# Side-chain chemistry of a minibinder against a Bacteroidota response regulator

The site on this Bacteroidota response regulator posed a mixed chemical problem. A helical stretch rich in tyrosine and leucine offered nonpolar surface, while adjoining loops and strands presented backbone carbonyls and charged side chains. A 65-residue helical minibinder had to accommodate both.

Target sequence: MEVSIYWSIKSKQYYQYLFYLYRLIWKPIKKLLFIDDEPSLLELAPLMFDEYEVLASNAAGSILNLIEKFNPDIILLDIFMRMGGGLDICQTIKSHPKYASIPVLLMTAGTIKEEFYQYGADGIIEKPFDTPAVMMQISSLIE

Starting binder: NKEEEEEEILKKIAFLILYYIFNLFERGGDEADPEEYFDIALKFVKWYRRIRRAIRRRRRRRRLQ

The two are predicted to dock like this:
Amino acid sequence: MEVSIYWSIKSKQYYQYLFYLYRLIWKPIKKLLFIDDEPSLLELAPLMFDEYEVLASNAAGSILNLIEKFNPDIILLDIFMRMGGGLDICQTIKSHPKYASIPVLLMTAGTIKEEFYQYGADGIIEKPFDTPAVMMQISSLIE
Amino acid sequence: NKEEEEEEILKKIAFLILYYIFNLFERGGDEADPEEYFDIALKFVKWYRRIRRAIRRRRRRRRLQ
């Protein structure tokens, strides 16, 4: 009787865990576009964000062409690249009739400024990354 | 297209392997350690998702070259 009850409780835990694992198999792999001009960060990004399909690029070509080909679910975009224009790139994305709905998280090693949100950013990430906190931010934006 | 069909086949195989792991647990009776089987199953699912991402990245890289 008590052993049977004990197994019944454990079976319920196993069904819950089984549902969780089956849901993970079915869960779509979300696509993350990582834009930064630091080569070491471009190499690390797929490892840091390993729950996602990551495309890391310095956007030397057209950002809109990258978005069209990759079809990202979210964009992480460095504000202060040597070529400049991280905020301009954010504004370009958010002004686009097709891509404006893609969440954009701006990345900065400097002081977070309220004006960054005026460029349409959906959030701001500090460098160096607090990876658990960043992953929570990403999840909240793309479910 | 072939790439989407291959991904669906891999997903079905992953389901079968997960199902097999839990059947082994159920057949283990009172001696089966539930935490050990859960850990194995979780690691397998994480490995499956990592492989799936690597395949997609390799296919994309091929198309760009």

All structures and binding outcomes were computed from models of the complex, and none was measured. Each design modified the best binder then available, called the working design, and was compared with it. Changes always refer to binder positions.

## 1. R60T

R60T was predicted to stabilize the complex. Arg60, late in the binder's second helix, had formed a salt bridge with target Glu53 and a hydrogen bond to the backbone of Val54. Threonine gave these up but hydrogen-bonded to Glu53 and still rested against target Phe70, while binder Leu64 gained contact with target Leu55. A short polar side chain apparently sufficed, and Thr60 entered the working design.

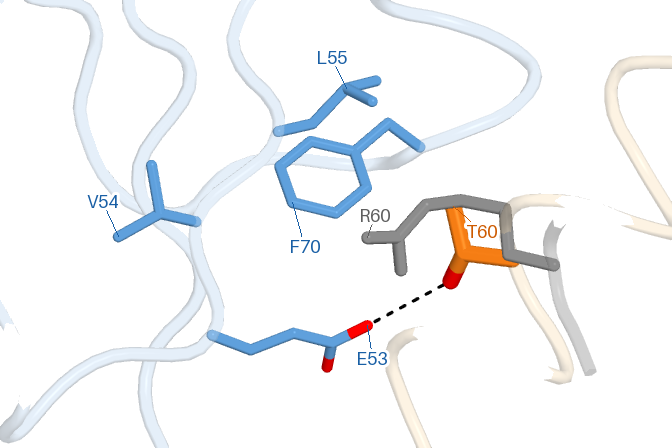
R60T beside target Glu53 and Phe70, with the old side chain gray, the new one orange and target residues blue. The close-ups each come from a single predicted structure, whose polar contacts are dashed; the description keeps to bonds found in a majority of the models.

## 2. L42Y/R49E

L42Y/R49E yielded a looser predicted binder and was discarded. In the second helix, Leu42 had packed against target Leu21, which tyrosine only grazed. Arg49 had hydrogen-bonded to the backbone of target Leu24, Lys27 and Pro28, and glutamate, unable to donate to carbonyls, lost these bonds. Either loss could have been responsible.

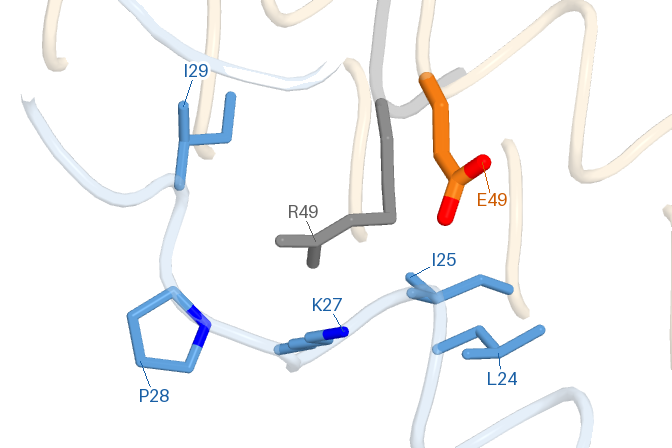
R49E near target Leu24, Lys27 and Pro28.

## 3. F22M/R53K

The F22M/R53K variant was predicted to bind about as well as the working design and was not adopted. In the first helix, Met22 retained target Tyr14 but lost Tyr15 and Leu18. Lys53 covered less of the target's loop than arginine, yet kept its contact with Ile29 and its bond to the Asp50 backbone. The lost packing seemed dispensable.

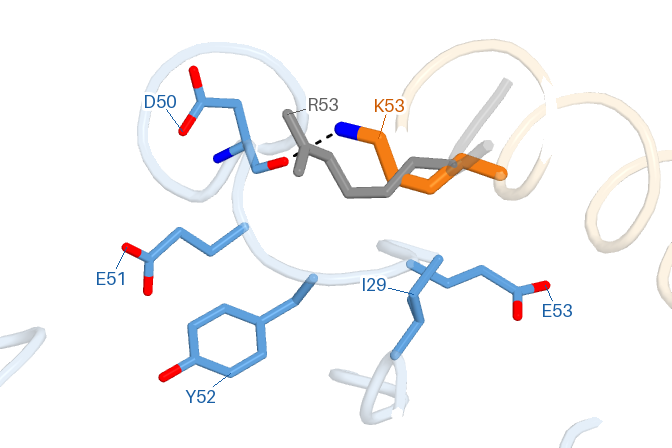
R53K near target Ile29 and Asp50.

## 4. I51V/R56L

I51V/R56L made the binder a better predicted partner, and both changes were kept. Position 51 had no lasting target contact with either residue. Leu56 lay against target Ile29 and Glu53, as arginine had. Leucine may have suited the nonpolar Ile29 better, although the contacts did not explain the gain.

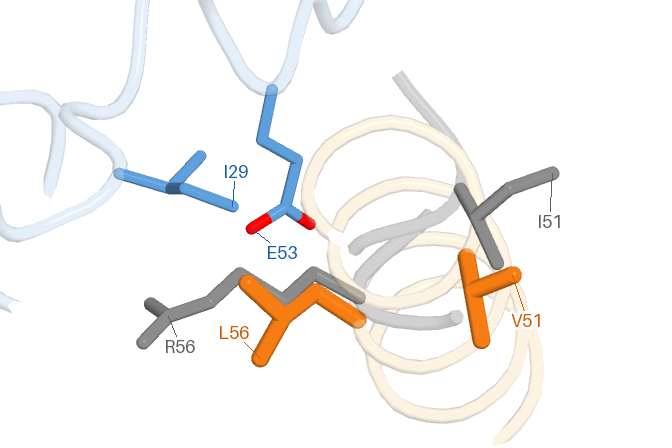
R56L and I51V, with target Ile29 and Glu53.

## 5. F22L/R52K/T60Q

With F22L/R52K/T60Q, predicted binding worsened, and the working design stood. Leu22 preserved packing against target Tyr14 and Leu18, and Gln60 kept the bond to target Glu53 while also reaching Leu55. Lys52 lost arginine's hydrogen bond to the target Lys27 backbone, the clearest loss, though no single change could be blamed.

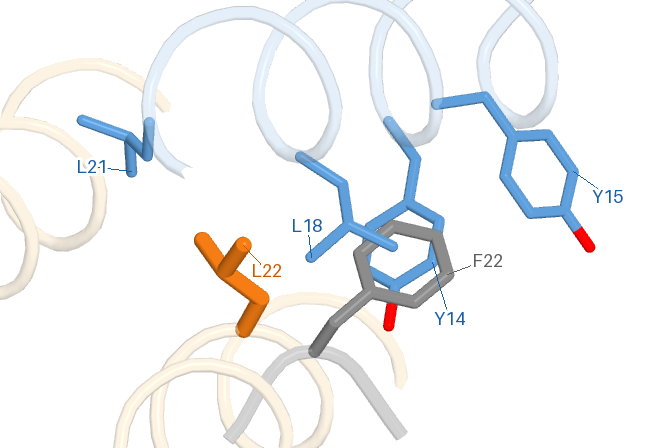
F22L near target Tyr14 and Leu18.

## 6. L18W

For the binder carrying L18W, predicted association was disfavored, and the change was set aside. Tryptophan, in the first helix, met the same target residues as leucine (Leu18, Leu21, Tyr22 and Ile25) and added a hydrogen bond to the target Leu18 backbone. However, binder Phe22 left target Tyr14, and binder Phe25 and Gly29 left target Lys10. The larger ring may have shifted its neighbors.

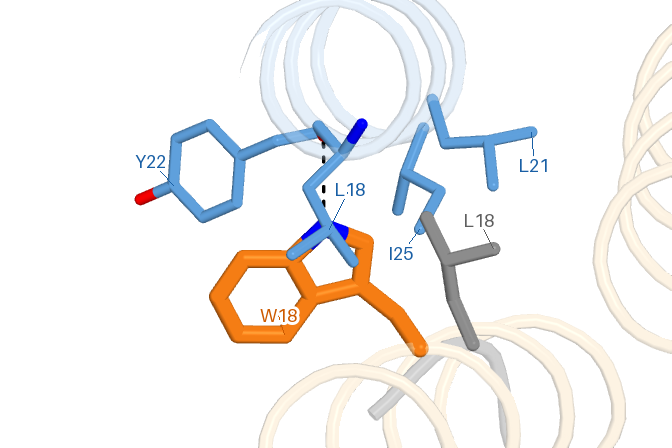
L18W among target Leu18, Leu21, Tyr22 and Ile25.

## 7. L18W/R52K

L18W/R52K stabilized the modelled complex and became the working design. Trp18 packed against target Leu18, Tyr22 and Ile25, no longer touching Leu21, and binder Phe25 gained target Tyr17 and Leu18. Lys52 again lost the bond to the target Lys27 backbone but stayed on Ile29. Each change had appeared in a weaker design, so the benefit seemed to depend on their combination. Releasing that bond may have let the indole settle differently.

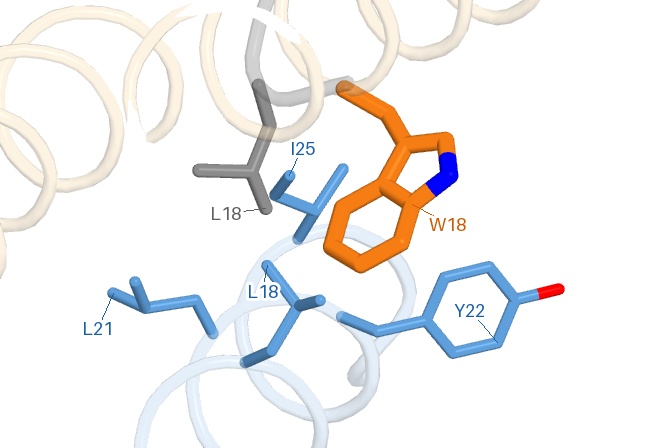
L18W with target Leu18, Leu21, Tyr22 and Ile25.

## 8. A14K/F25Y/D30N

A14K/F25Y/D30N yielded a far looser predicted binder and was rejected. Ala14 had rested against target Trp26, whereas lysine found no stable partner. Phe25 had spanned target Tyr14, Tyr17, Leu18 and Leu21, but tyrosine retained only Tyr14. Loop position 30 remained marginal to the interface. Adding a charge and a hydroxyl to nonpolar contacts was a plausible cause.

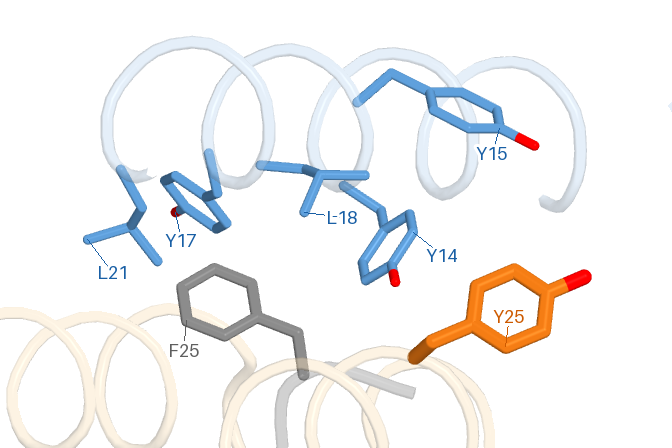
F25Y near target Tyr14, Tyr17, Leu18 and Leu21.

## 9. G29E

The G29E variant was predicted to bind far more weakly than the working design and was dropped. Gly29, in the loop between the binder's helices, had only brushed target Lys10. The variant could not be placed reliably on the target, so its contacts were unknown. Glycine may have allowed a turn or close approach that glutamate hindered.

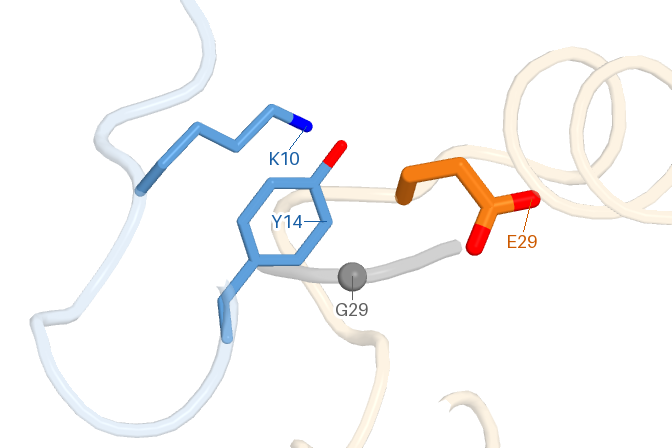
G29E laid onto the earlier design's pose, near target Lys10 and Tyr14.

## 10. W18F/F38I/V45W

W18F/F38I/V45W made predicted binding far worse and was not retained. No dependable binding geometry emerged. Besides Trp18, the changes replaced Phe38, which had covered target Tyr17, Tyr20 and Leu21, and Val45, which had fitted against target Leu24 and Ile25. All the replacements were hydrophobic, suggesting that shape mattered as well.

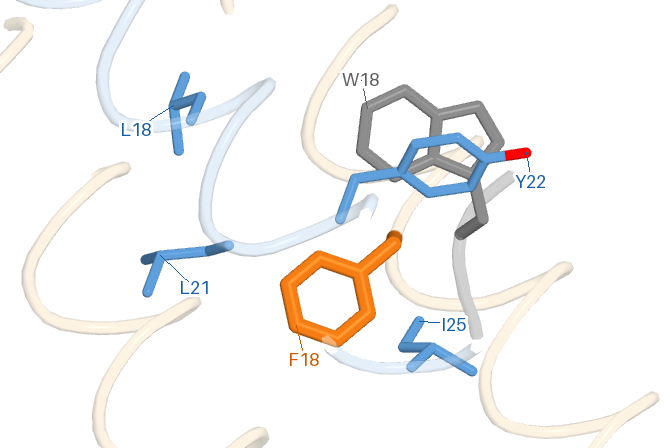
W18F near target Leu18, Tyr22 and Ile25.

## 11. K11R/P34L/Y48F

With K11R/P34L/Y48F, predicted binding improved, and all three changes were carried forward. Positions 11 and 48 only skimmed target Trp26 and Ile25, respectively, both before and after. Early in the second helix, Pro34 had touched target Tyr17, whereas leucine also reached Gln13 and Tyr14. Binder Glu35 gained a hydrogen bond to target Tyr17, and binder Ile17 met target Ile25. Broader coverage of the tyrosines was a likely contributor, though P34L was never tested alone.

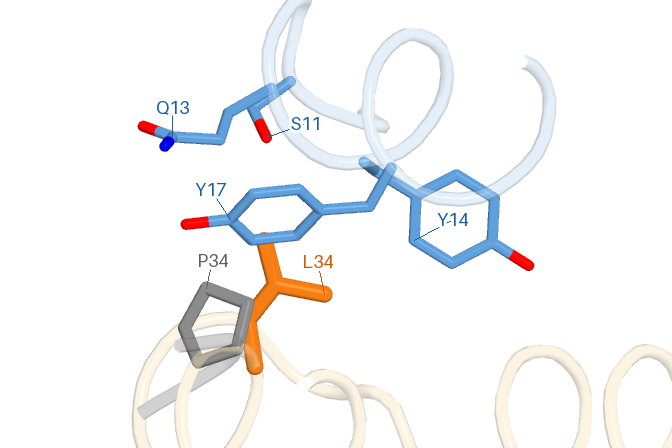
P34L beside target Gln13, Tyr14 and Tyr17.

## 12. G29E/F38M

For the binder carrying G29E/F38M, predicted association was less favorable, and neither change was kept. Gly29 had lightly touched target Tyr14, while glutamate made no persistent contact. Met38 lay against target Tyr14 and Tyr17 but lost Tyr20 and Leu21, and binder Phe25 lost target Tyr17 and Leu21. Thinner aromatic packing may have contributed. The penalty was milder than for G29E alone in the earlier background, for no evident reason.

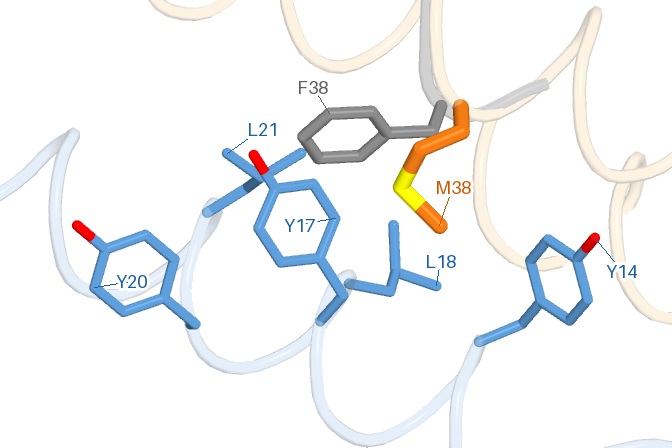
F38M near target Tyr14, Tyr17, Tyr20 and Leu21.

## 13. R11G/E35D/L42K

R11G/E35D/L42K was predicted to destabilize the complex and was discarded. Gly11 remained peripheral, though glycine generally weakens helices. Asp35 hydrogen-bonded to target Gln13 and Tyr17 but lost glutamate's packing on the tyrosine. Lys42 touched target Tyr20 instead of Leu21. The extra hydrogen bond apparently did not offset these costs.

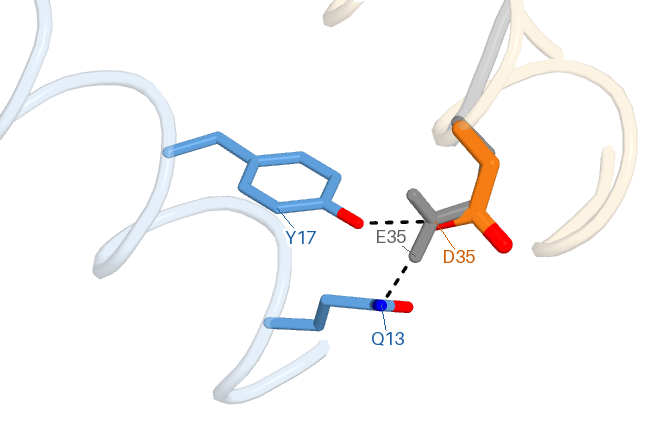
E35D beside target Gln13 and Tyr17.

## 14. F38M

F38M alone yielded a looser predicted binder, so Phe38 stayed. Methionine kept target Tyr17 but lost Tyr20 and Leu21, and binder Phe25 also left target Leu21. New polar contacts, including a salt bridge from binder Glu31 to target Lys10, did not compensate. A flat, rigid ring probably bridged this patch better than a flexible thioether.

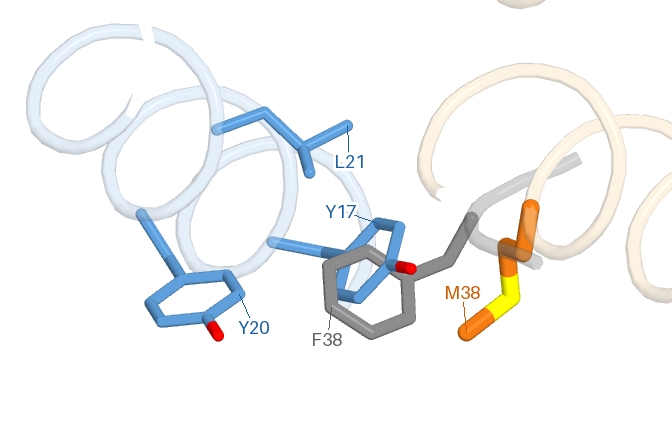
F38M beside target Tyr17, Tyr20 and Leu21.

## 15. F22L/R57H

The F22L/R57H variant and the working design were predicted to bind about equally, and the latter was retained. Phe22 by then had no consistent target contact, whereas leucine reached target Leu18. His57 hydrogen-bonded to target Glu53, which arginine had scarcely touched. These gains may have been cancelled as binder Glu35 left target Tyr17 and binder Ile17 left target Ile25.

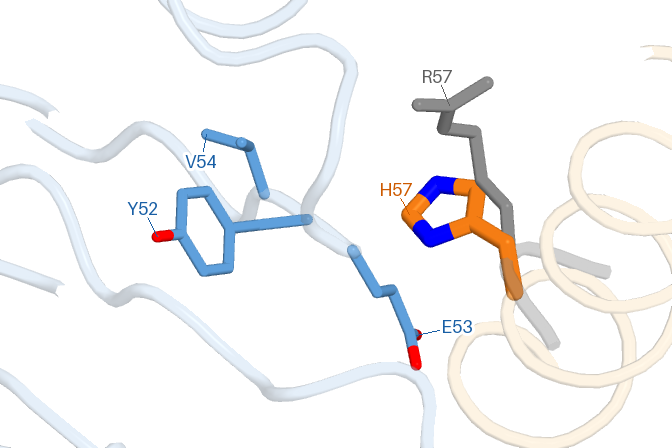
R57H near target Glu53.

## 16. F48Y/R49M

F48Y/R49M made the binder a far poorer predicted partner, with no trustworthy placement on the target, and was rejected. Phe48 had made only glancing contact with target Ile25. Arg49 had hydrogen-bonded to the backbone of target Leu24 and Lys27, which methionine could not do. Since earlier working designs had tolerated Tyr48, losing arginine was the likelier cause.

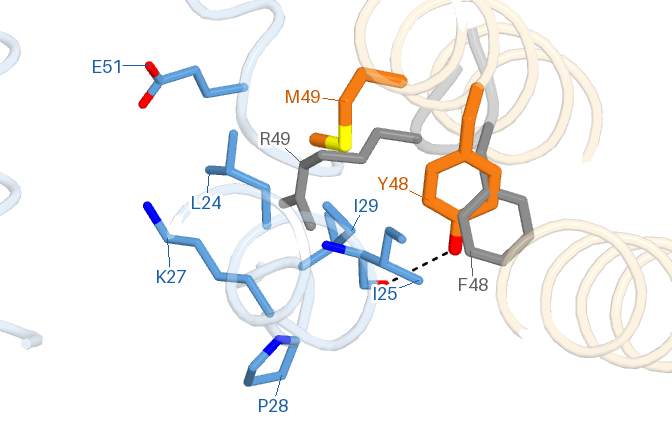
R49M and F48Y near target Leu24, Ile25 and Lys27.

## The resulting binder and the preferences of the site

Design 11 was the best overall, carrying K11R/L18W/P34L/Y48F/I51V/R52K/R56L/R60T. Its interface was modelled with confidence, and its predicted binding was far better than that of the starting binder.

Final binder: NKEEEEEEILRKIAFLIWYYIFNLFERGGDEADLEEYFDIALKFVKWFRRVKRAILRRRTRRRLQ

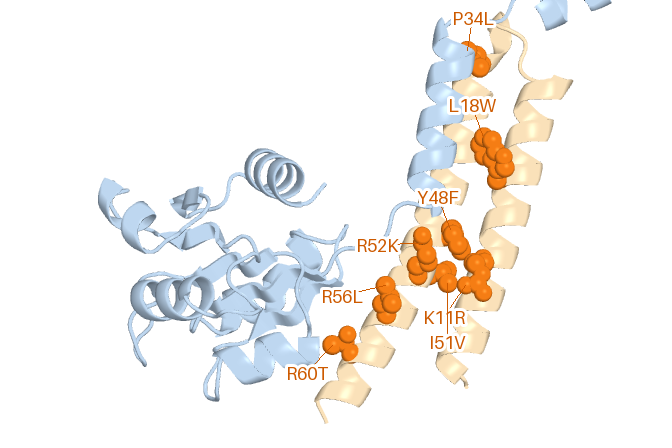
The final complex, with the target pale blue, the binder pale orange and side chains that differ from the start as orange spheres.

The predictions favored a well-fitted nonpolar face against the target's helix. Aromatic rings at binder positions 25 and 38 covered target Tyr17 and Leu21, with the clearest evidence for Phe38. Aliphatic Leu34, Leu42 and Val45 extended this face from target Tyr14 to Ile25, and small Ala14 met target Trp26. Trp18 was favored only alongside Lys52.

Beyond that helix, the models favored a hydrogen-bond donor, Arg49, at the backbone of target Leu24 and Lys27, and a short polar Thr60 at target Glu53. Leu56 against target Ile29 belonged to an improving pair, while positions 22, 53 and 57 appeared more permissive.

The predictions argued against glutamate at loop position 29 and methionine at 38. On the evidence of combined changes, they also disfavored replacing Arg49, adding polarity at 14, 25 or 42, and placing a bulky ring at 45. Extra hydrogen bonds did not rescue designs that gave up nonpolar packing.